Engineer: The target is the putative nitroreductase TM1586 domain-containing protein from Parafannyhessea umbonata.

Target sequence: MPAVSPIGYAAEKRSVRESLMRRNMKSDDRAPFESLFFRGDFGHPLGEGEAGSLLGPLQMVRWSPSATNKQPWRLVVDGSKVHFYEHRTKGYARESTGDIQKVDMGIAACHFQIAAQEAGLPGGFLKEDPGLRAPEDTDYVTTYATSVGTQLL

Starting minibinder: QFYIDLDKYDAYEFEYDDNGNLLMAGLFSDKDGLFVAIYYDFDTKKYDVFVIDEGKLYYYEIN

In silico complex, binder last:
Amino acid sequence: MPAVSPIGYAAEKRSVRESLMRRNMKSDDRAPFESLFFRGDFGHPLGEGEAGSLLGPLQMVRWSPSATNKQPWRLVVDGSKVHFYEHRTKGYARESTGDIQKVDMGIAACHFQIAAQEAGLPGGFLKEDPGLRAPEDTDYVTTYATSVGTQLL
Amino acid sequence: QFYIDLDKYDAYEFEYDDNGNLLMAGLFSDKDGLFVAIYYDFDTKKYDVFVIDEGKLYYYEIN
């Protein structure tokens, strides 16, 4: 990996999570938790009280910034995995810059992974499309799989 | 001054302050599994760089 940090020191002075949290708290308008997060498939909304160890990571996604605050992320928790979907907003794919909602998805994925690692749920992202029936204009993006195979809910 | 090869990314966005200084950048490549986020931190006066590469997260601090 060619990436080198001349100072890992920033992580010791300020946690990476604290830096992301400060940025995430810039907008008061947030979609309800149950409209963004699901258990098993899109027919089963996940309540905050049911999130267990995922509450922190999921809130980090929910409070992520997004283009015009469209909050395009939809996450399905199944077994030891969390499937990330994008709810598309028409007109956000541009010829010169691509689908900027994919940038929103990448930011949310970063926030989730950092929070998951701190919550004792280390893992990584891979393509593992579960083939779920998704709502209109909602597309699979990626999957977070915990490295220890822990049943998440 | 940052060199970013935009041809490597499927989507990207850059945000600047009123003086033209970069505040935030995001770049995404689906086929390479690569995401880059760059944030200016007003407290440290440095950039925080987050990279997800092949599913793994890396963090850097740069001037």
């Amino acid at each position: 990996m060619p990436a080198v940090s001349p100072i890992g020191y920033a992580a010791e002075k300020r946690s990476v999570r604290e830096s992301l949290m400060r940025r995430n708290m810039k907008s008061d308008d947030r979609a309800p938790f149950e409209s963004l997060f699901f258990r098993g498939d899109f027919g089963h909304p996940l309540g905050e009280g049911e999130a267990g160890s995922l509450l922190g990571p999921l809130q980090m996604v929910r409070w992520s910034p997004s283009a015009t605050n469209k909050q395009p992320w939809r996450l399905v928790v199944d077994g030891s995995k969390v499937h990330f979907y994008e709810h598309r907003t028409k007109g956000y794919a541009r010829e010169s810059t691509g689908d900027i909602q994919k940038v929103d998805m990448g930011i949310a994925a970063c926030h989730f992974q950092i929070a998951a690692q701190e919550a004792g749920l280390p893992g990584g992202f891979l393509k593992e499309d579960p083939g779920l029936r998704a709502p209109e204009d909602t597309d699979y993006v990626t999957t977070y799989a915990t490295s220890v195979g822990t049943q998440l809910l | 001054q940052f060199y970013i090869d935009l041809d490597k990314y499927d989507a990207y966005e850059f945000e600047y302050d009123d003086n033209g200084n970069l505040l935030m950048a995001g770049l995404f490549s689906d086929k390479d599994g690569l995401f880059v986020a760059i944030y200016y931190d007003f407290d440290t006066k440095k950039y925080d760089v987050f990279v997800i590469d092949e599913g793994k997260l890396y963090y850097y601090e740069i001037n």

Analyst: All the structures and outcomes here are computed predictions of the binding interface, not measurements.

Engineer: What does D30A+L57Y do to the starting binder, our first template?

Analyst: The calculation disfavors it. Binder D30, in a loop, forms a salt bridge with target K127, while L57, on strand 5, rests against target Q113 and I114. Alanine gives up the charge and tyrosine adds bulk, but the variant has no reliable pose to show which matters. The template stays.

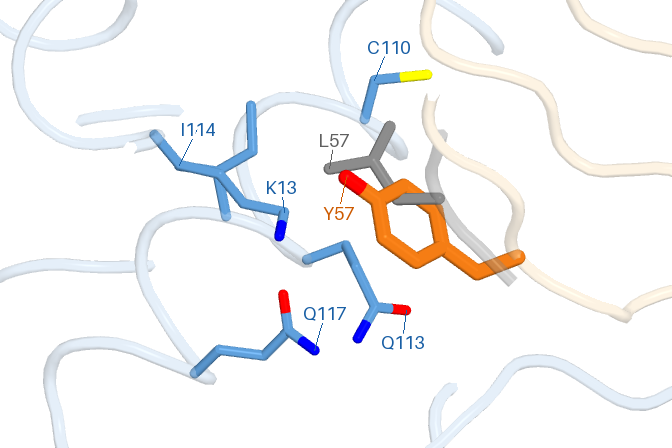
L57Y near target C110, Q113 and I114, with the old side chain gray, the new one orange and target residues blue. Dashes in these pictures mark polar contacts in a single prediction; the discussion ignores those that don't recur across predictions.

Engineer: What about D53G?

Analyst: It is also disfavored and dropped, with no dependable placement on the target. Binder D53, on strand 4, has no stable target contact to lose. Glycine may loosen the strand, though that is an inference.

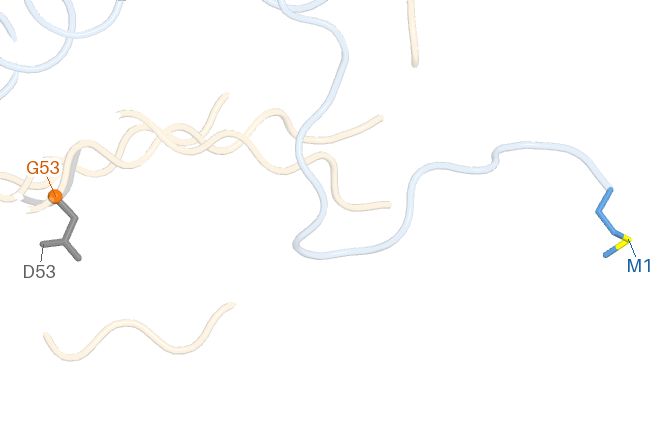
D53G with target M1.

Engineer: And G33L+A37N?

Analyst: This pair is strongly favored and becomes the template. Both binder positions lie on strand 3 and previously made no lasting contact. Now L33 packs against target L126 and K127, and N37 against target I107. The binder shifts, bringing its F28 onto target V141. Leucine plausibly suits its greasy neighbor and the hydrocarbon stem of the lysine, but this step cannot divide the credit.

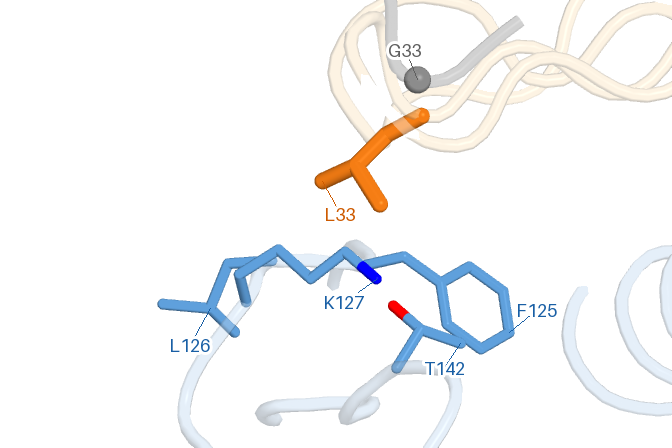
G33L beside target F125, L126 and K127.

Engineer: Suppose we then make L33E.

Analyst: The calculation heavily disfavors that, so leucine stays. Glutamate leaves target L126 and only grazes K127. The pose moves, and although binder F50 gains target C110, binder F28 and Y59 lose target V16 or V141: F28 the latter, Y59 the former. Despite the nearby lysine, this site appears to want nonpolar packing more than an opposite charge.

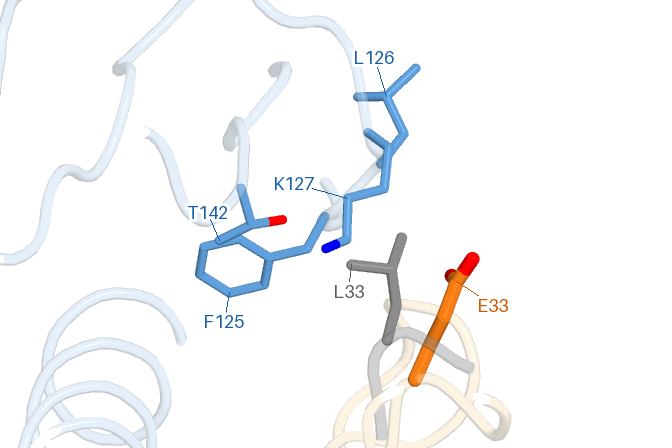
L33E beside target L126, K127 and T142.

Engineer: How does L33E+D43E compare with the template?

Analyst: It too is strongly disfavored and set aside. In a binder loop, E43 makes a salt bridge with target R22, which D43 only brushed, and binder D48 pairs with target R23. But E33 touches target K127 without L126, and binder E13 comes close to the like-charged target D104. The added bridges evidently do not make up for losing leucine.

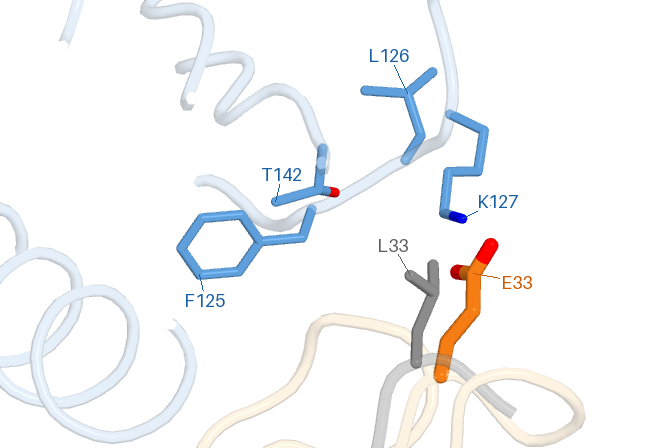
L33E, from the combined change, near target L126 and K127.

Engineer: What happens with D10V+L57F?

Analyst: The pair is disfavored, leaving the template as it is. On binder strand 1, valine loses the faint contact D10 had with the target loop at T97, G98 and D99. Binder F57 meets target Q113 and I114 just as leucine did, so the ring finds no new partner. These contacts do not clearly explain the decline.

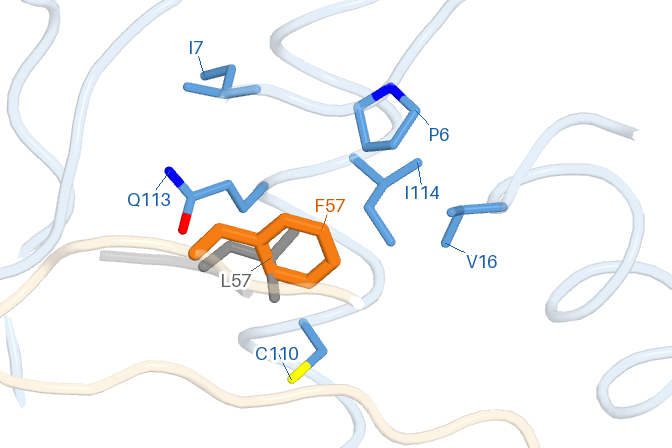
L57F near target C110, Q113 and I114.

Engineer: And I52F+E61D?

Analyst: Strongly disfavored, so neither change is kept. Binder I52, on strand 4, fits against target A109, C110 and F125. Phenylalanine keeps F125 but trades the other partners for Q113. Binder G55 also loses its backbone hydrogen bond to target F125, and binder L57 loses target Q113. The ring may be too large here. Binder position 61, on strand 5, has no consistent contact either way, though its change could still contribute.

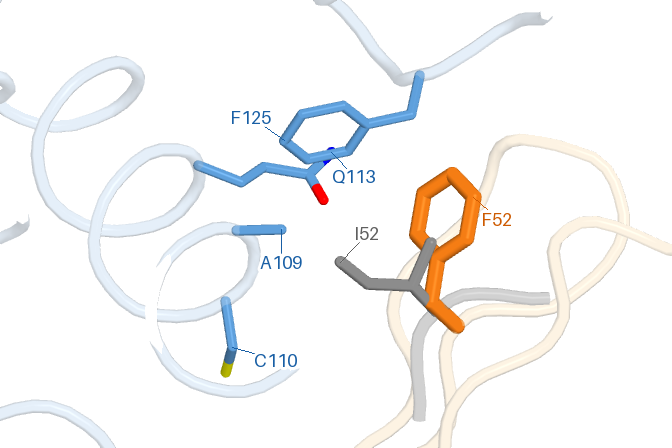
I52F among target A109, C110, Q113 and F125.

Engineer: What does D43S do alone?

Analyst: The calculation is essentially indifferent, and the template keeps aspartate. Either binder side chain just skims target R22, suggesting that this charge contributes little in the present pose.

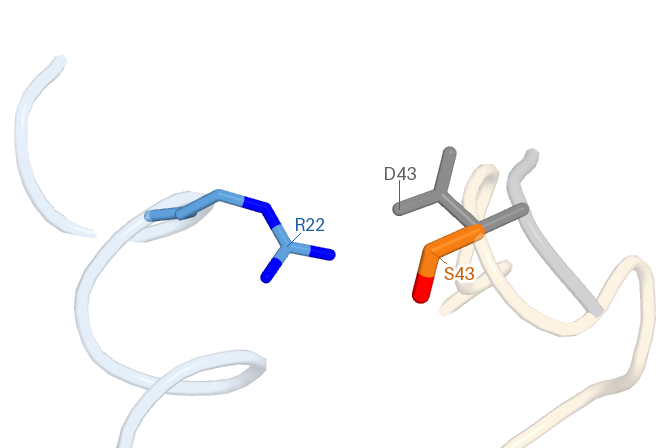
D43S beside target R22.

Engineer: What about E13R?

Analyst: It is favored, and we carry it forward. Binder E13, on strand 1, simply leaned on target I100. Arginine hydrogen-bonds to that residue's backbone, packs along target V103 and forms a salt bridge with target D104. A long, positive side chain seems well matched to an acid beside a nonpolar patch. Binder F35 also gains target V103 and I107, while binder F28 moves from target V141 to G106.

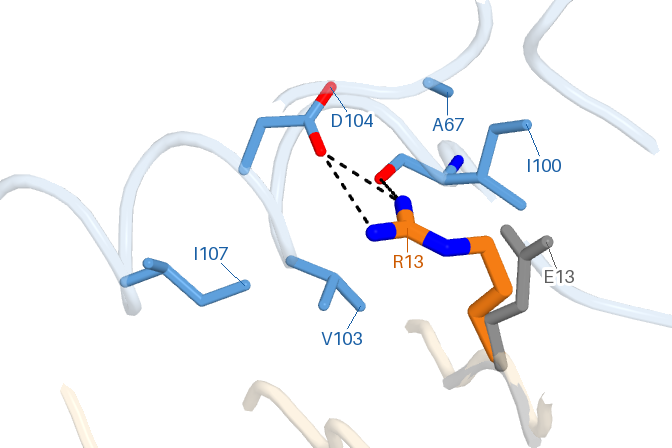
E13R near target I100, V103 and D104.

Engineer: How does A11E+F50A fare on that template?

Analyst: The calculation disfavors it by a wide margin, and it is dropped. On strand 4, binder F50 covered target V16, L20 and I114, whereas alanine touches only C110. On strand 1, binder E11 keeps alanine's contacts with target G98 and D99, adding K102 and a hydrogen bond to the D99 backbone. Yet the pose shifts, and binder Y12 loses its packing and backbone bond with target T97. Either lost hydrophobic cover or a disturbed loop contact could be responsible.

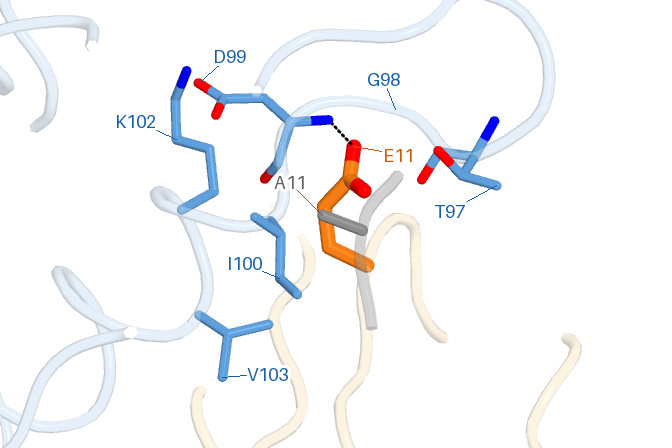
A11E near target G98, D99 and K102.

Engineer: And F28R+D43S?

Analyst: That is heavily disfavored, with no trustworthy pose, so the template holds. Binder F28, on strand 2, lies against target K102 and G106, and arginine would replace its flat ring with a positive charge beside a lysine. That makes F28R the likelier cause, since D43S was neutral earlier. However, binder D43 forms a salt bridge with target R22 in this template, so serine may now cost something.

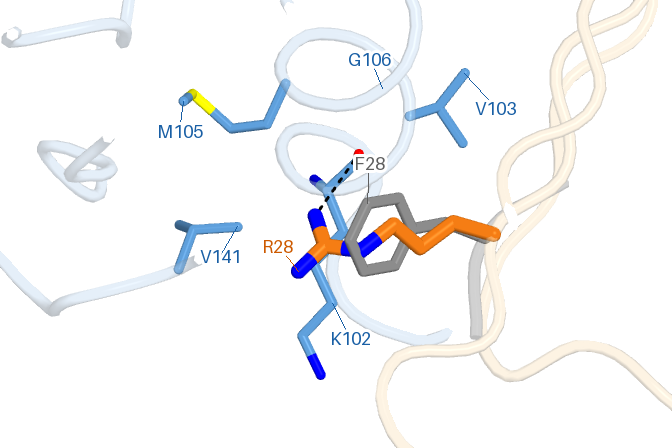
F28R near target K102, G106 and V141.

Engineer: What comes of A11K+E61D?

Analyst: It is strongly disfavored as well and is not kept. No convincing pose emerges. Binder A11 sits against target G98 and D99, where lysine might be crowded despite the neighboring acid. Binder E61 has no regular target contact in the template, but E61D has now appeared in two disfavored pairs and cannot be cleared.

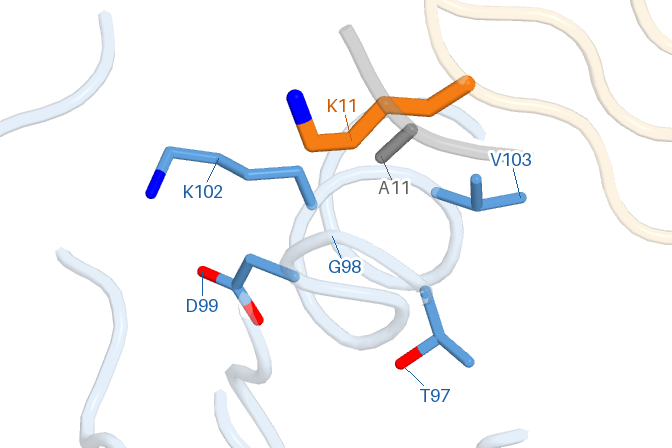
A11K near target G98, D99 and K102.

Engineer: What about Y39P?

Analyst: The calculation sharply disfavors it, and tyrosine remains. Binder Y39, on strand 3, rests against target R23, and the variant cannot be placed with confidence. Proline removes that packing, but it also lacks a backbone hydrogen-bond donor and fits strands poorly, so the damage may be to the binder's own sheet.

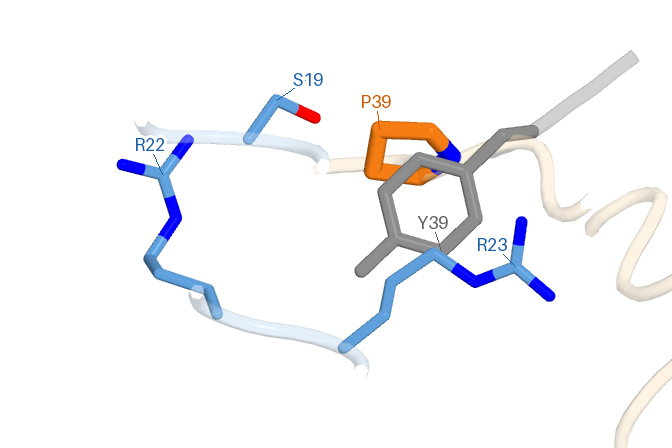
Y39P near target S19, R22 and R23, with the variant overlaid on the earlier design's pose.

Engineer: And L27M+Y39E?

Analyst: This pair is disfavored and left behind. Binder E39 turns the packing against target R23 into a salt bridge, while binder position 27, on strand 2, only brushes target V103 as leucine or methionine. The pose shifts, with binder F28 exchanging target G106 for V141 and binder F35 exchanging target V103 and I107 for A109. That rearrangement may outweigh the new bridge.

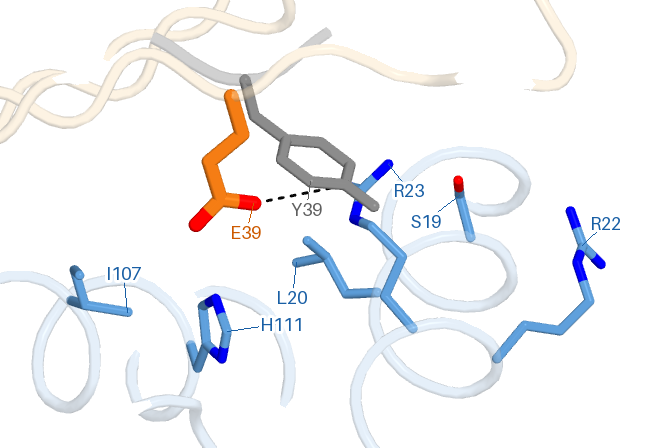
Y39E near target S19, R22 and R23.

Engineer: What does A11K+G55Y give?

Analyst: A strongly disfavored variant with no reliable pose, so we keep the template. Lysine again replaces the binder's small alanine beside target G98 and D99. Binder G55, in a loop, bonds backbone to backbone with target F125, and tyrosine may resist the shape glycine adopts there. Both changes are plausible causes.

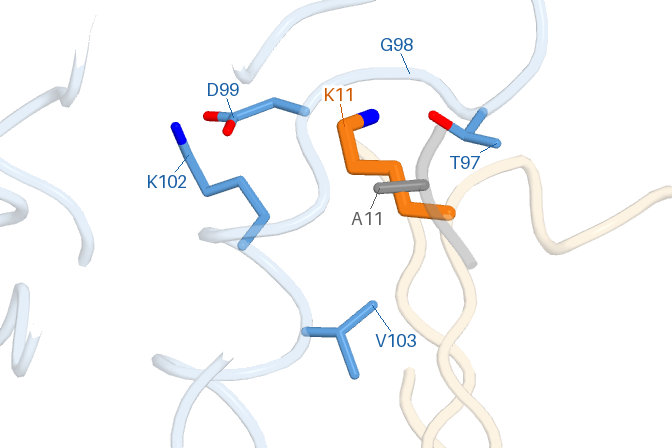
A11K, from the pair with G55Y, near target T97, G98 and D99.

Engineer: How about Y60K+E61L?

Analyst: It is neither favored nor disfavored by the calculation, and the template stands. On binder strand 5, lysine loses tyrosine's packing against target V4, and position 61 stays without a firm contact. The backbone of binder Y40 gains a hydrogen bond to target R23. This end of the strand seems fairly tolerant.

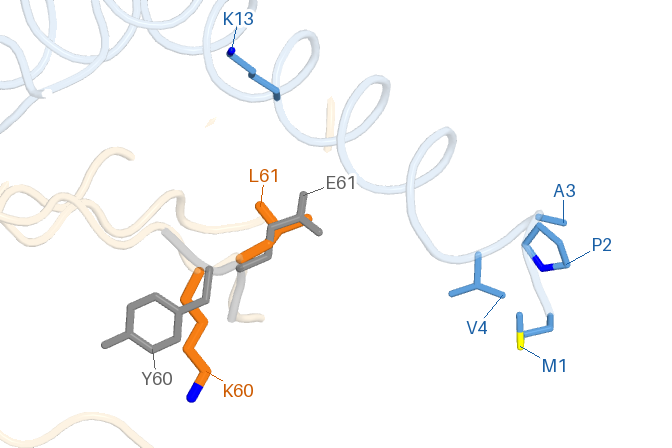
Y60K+E61L near target P2, V4 and K13.

Engineer: And F2L+Y39L?

Analyst: The calculation favors this pair, which becomes the template. Binder position 2, in a loop, has no sustained target contact before or after, and L39 gives up tyrosine's packing against target R23. The contacts do not explain the gain, and neither change is isolated. Still, that packing looks dispensable, which supports the idea that proline harmed the strand itself.

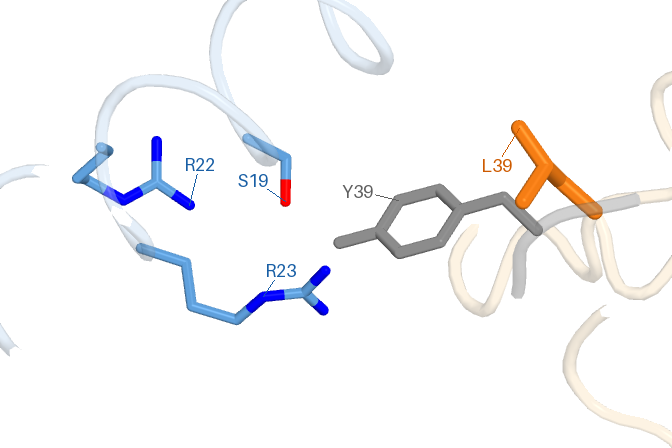
Y39L near target S19, R22 and R23.

Engineer: Which design comes out best overall?

Analyst: This latest template, carrying F2L+E13R+G33L+A37N+Y39L. It is strongly favored over the start, and its predicted interface is confident.

Final sequence: QLYIDLDKYDAYRFEYDDNGNLLMAGLFSDKDLLFVNILYDFDTKKYDVFVIDEGKLYYYEIN

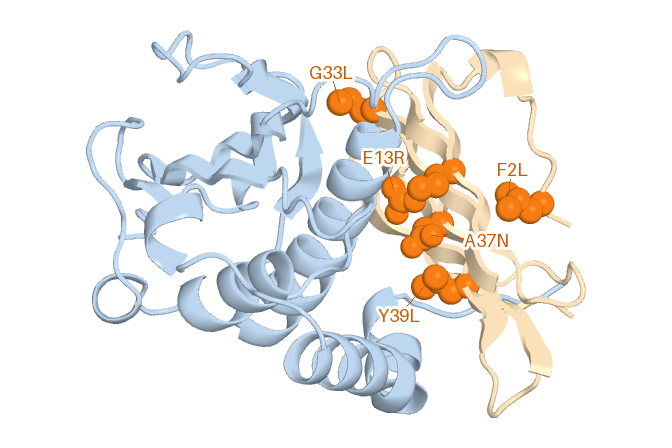
The final complex, with the target pale blue, the binder pale orange and side chains that differ from the start as orange spheres.

Engineer: What does this target want from a binder?

Analyst: The predictions favor a sheet that lays nonpolar side chains across the target's helical surface. Binder F28 covers target K102 and G106, and binder F35 covers target V103, G106, I107 and C110. Binder F50, I52 and L57 together cover target A109, C110, Q113, I114 and F125. Alongside, binder position 33 needs a hydrophobic residue such as leucine against target L126 and K127.

Polar contacts frame that surface. The best supported is arginine at binder position 13, reaching target D104 and the I100 backbone. Backbone bonds join binder Y12 to target T97 and binder G55 to target F125, while binder D30 and E61 pair with target K127 and K13, though E61 appears replaceable.

The clearest things to avoid are glutamate at binder position 33, proline at 39 and glycine at 53. On weaker evidence from paired changes, the predictions favor keeping binder positions 11 and 55 small, 28 and 50 aromatic, and 52 and 57 aliphatic. Extra salt bridges to target R22 or R23 do not appear to compensate for disturbed hydrophobic packing.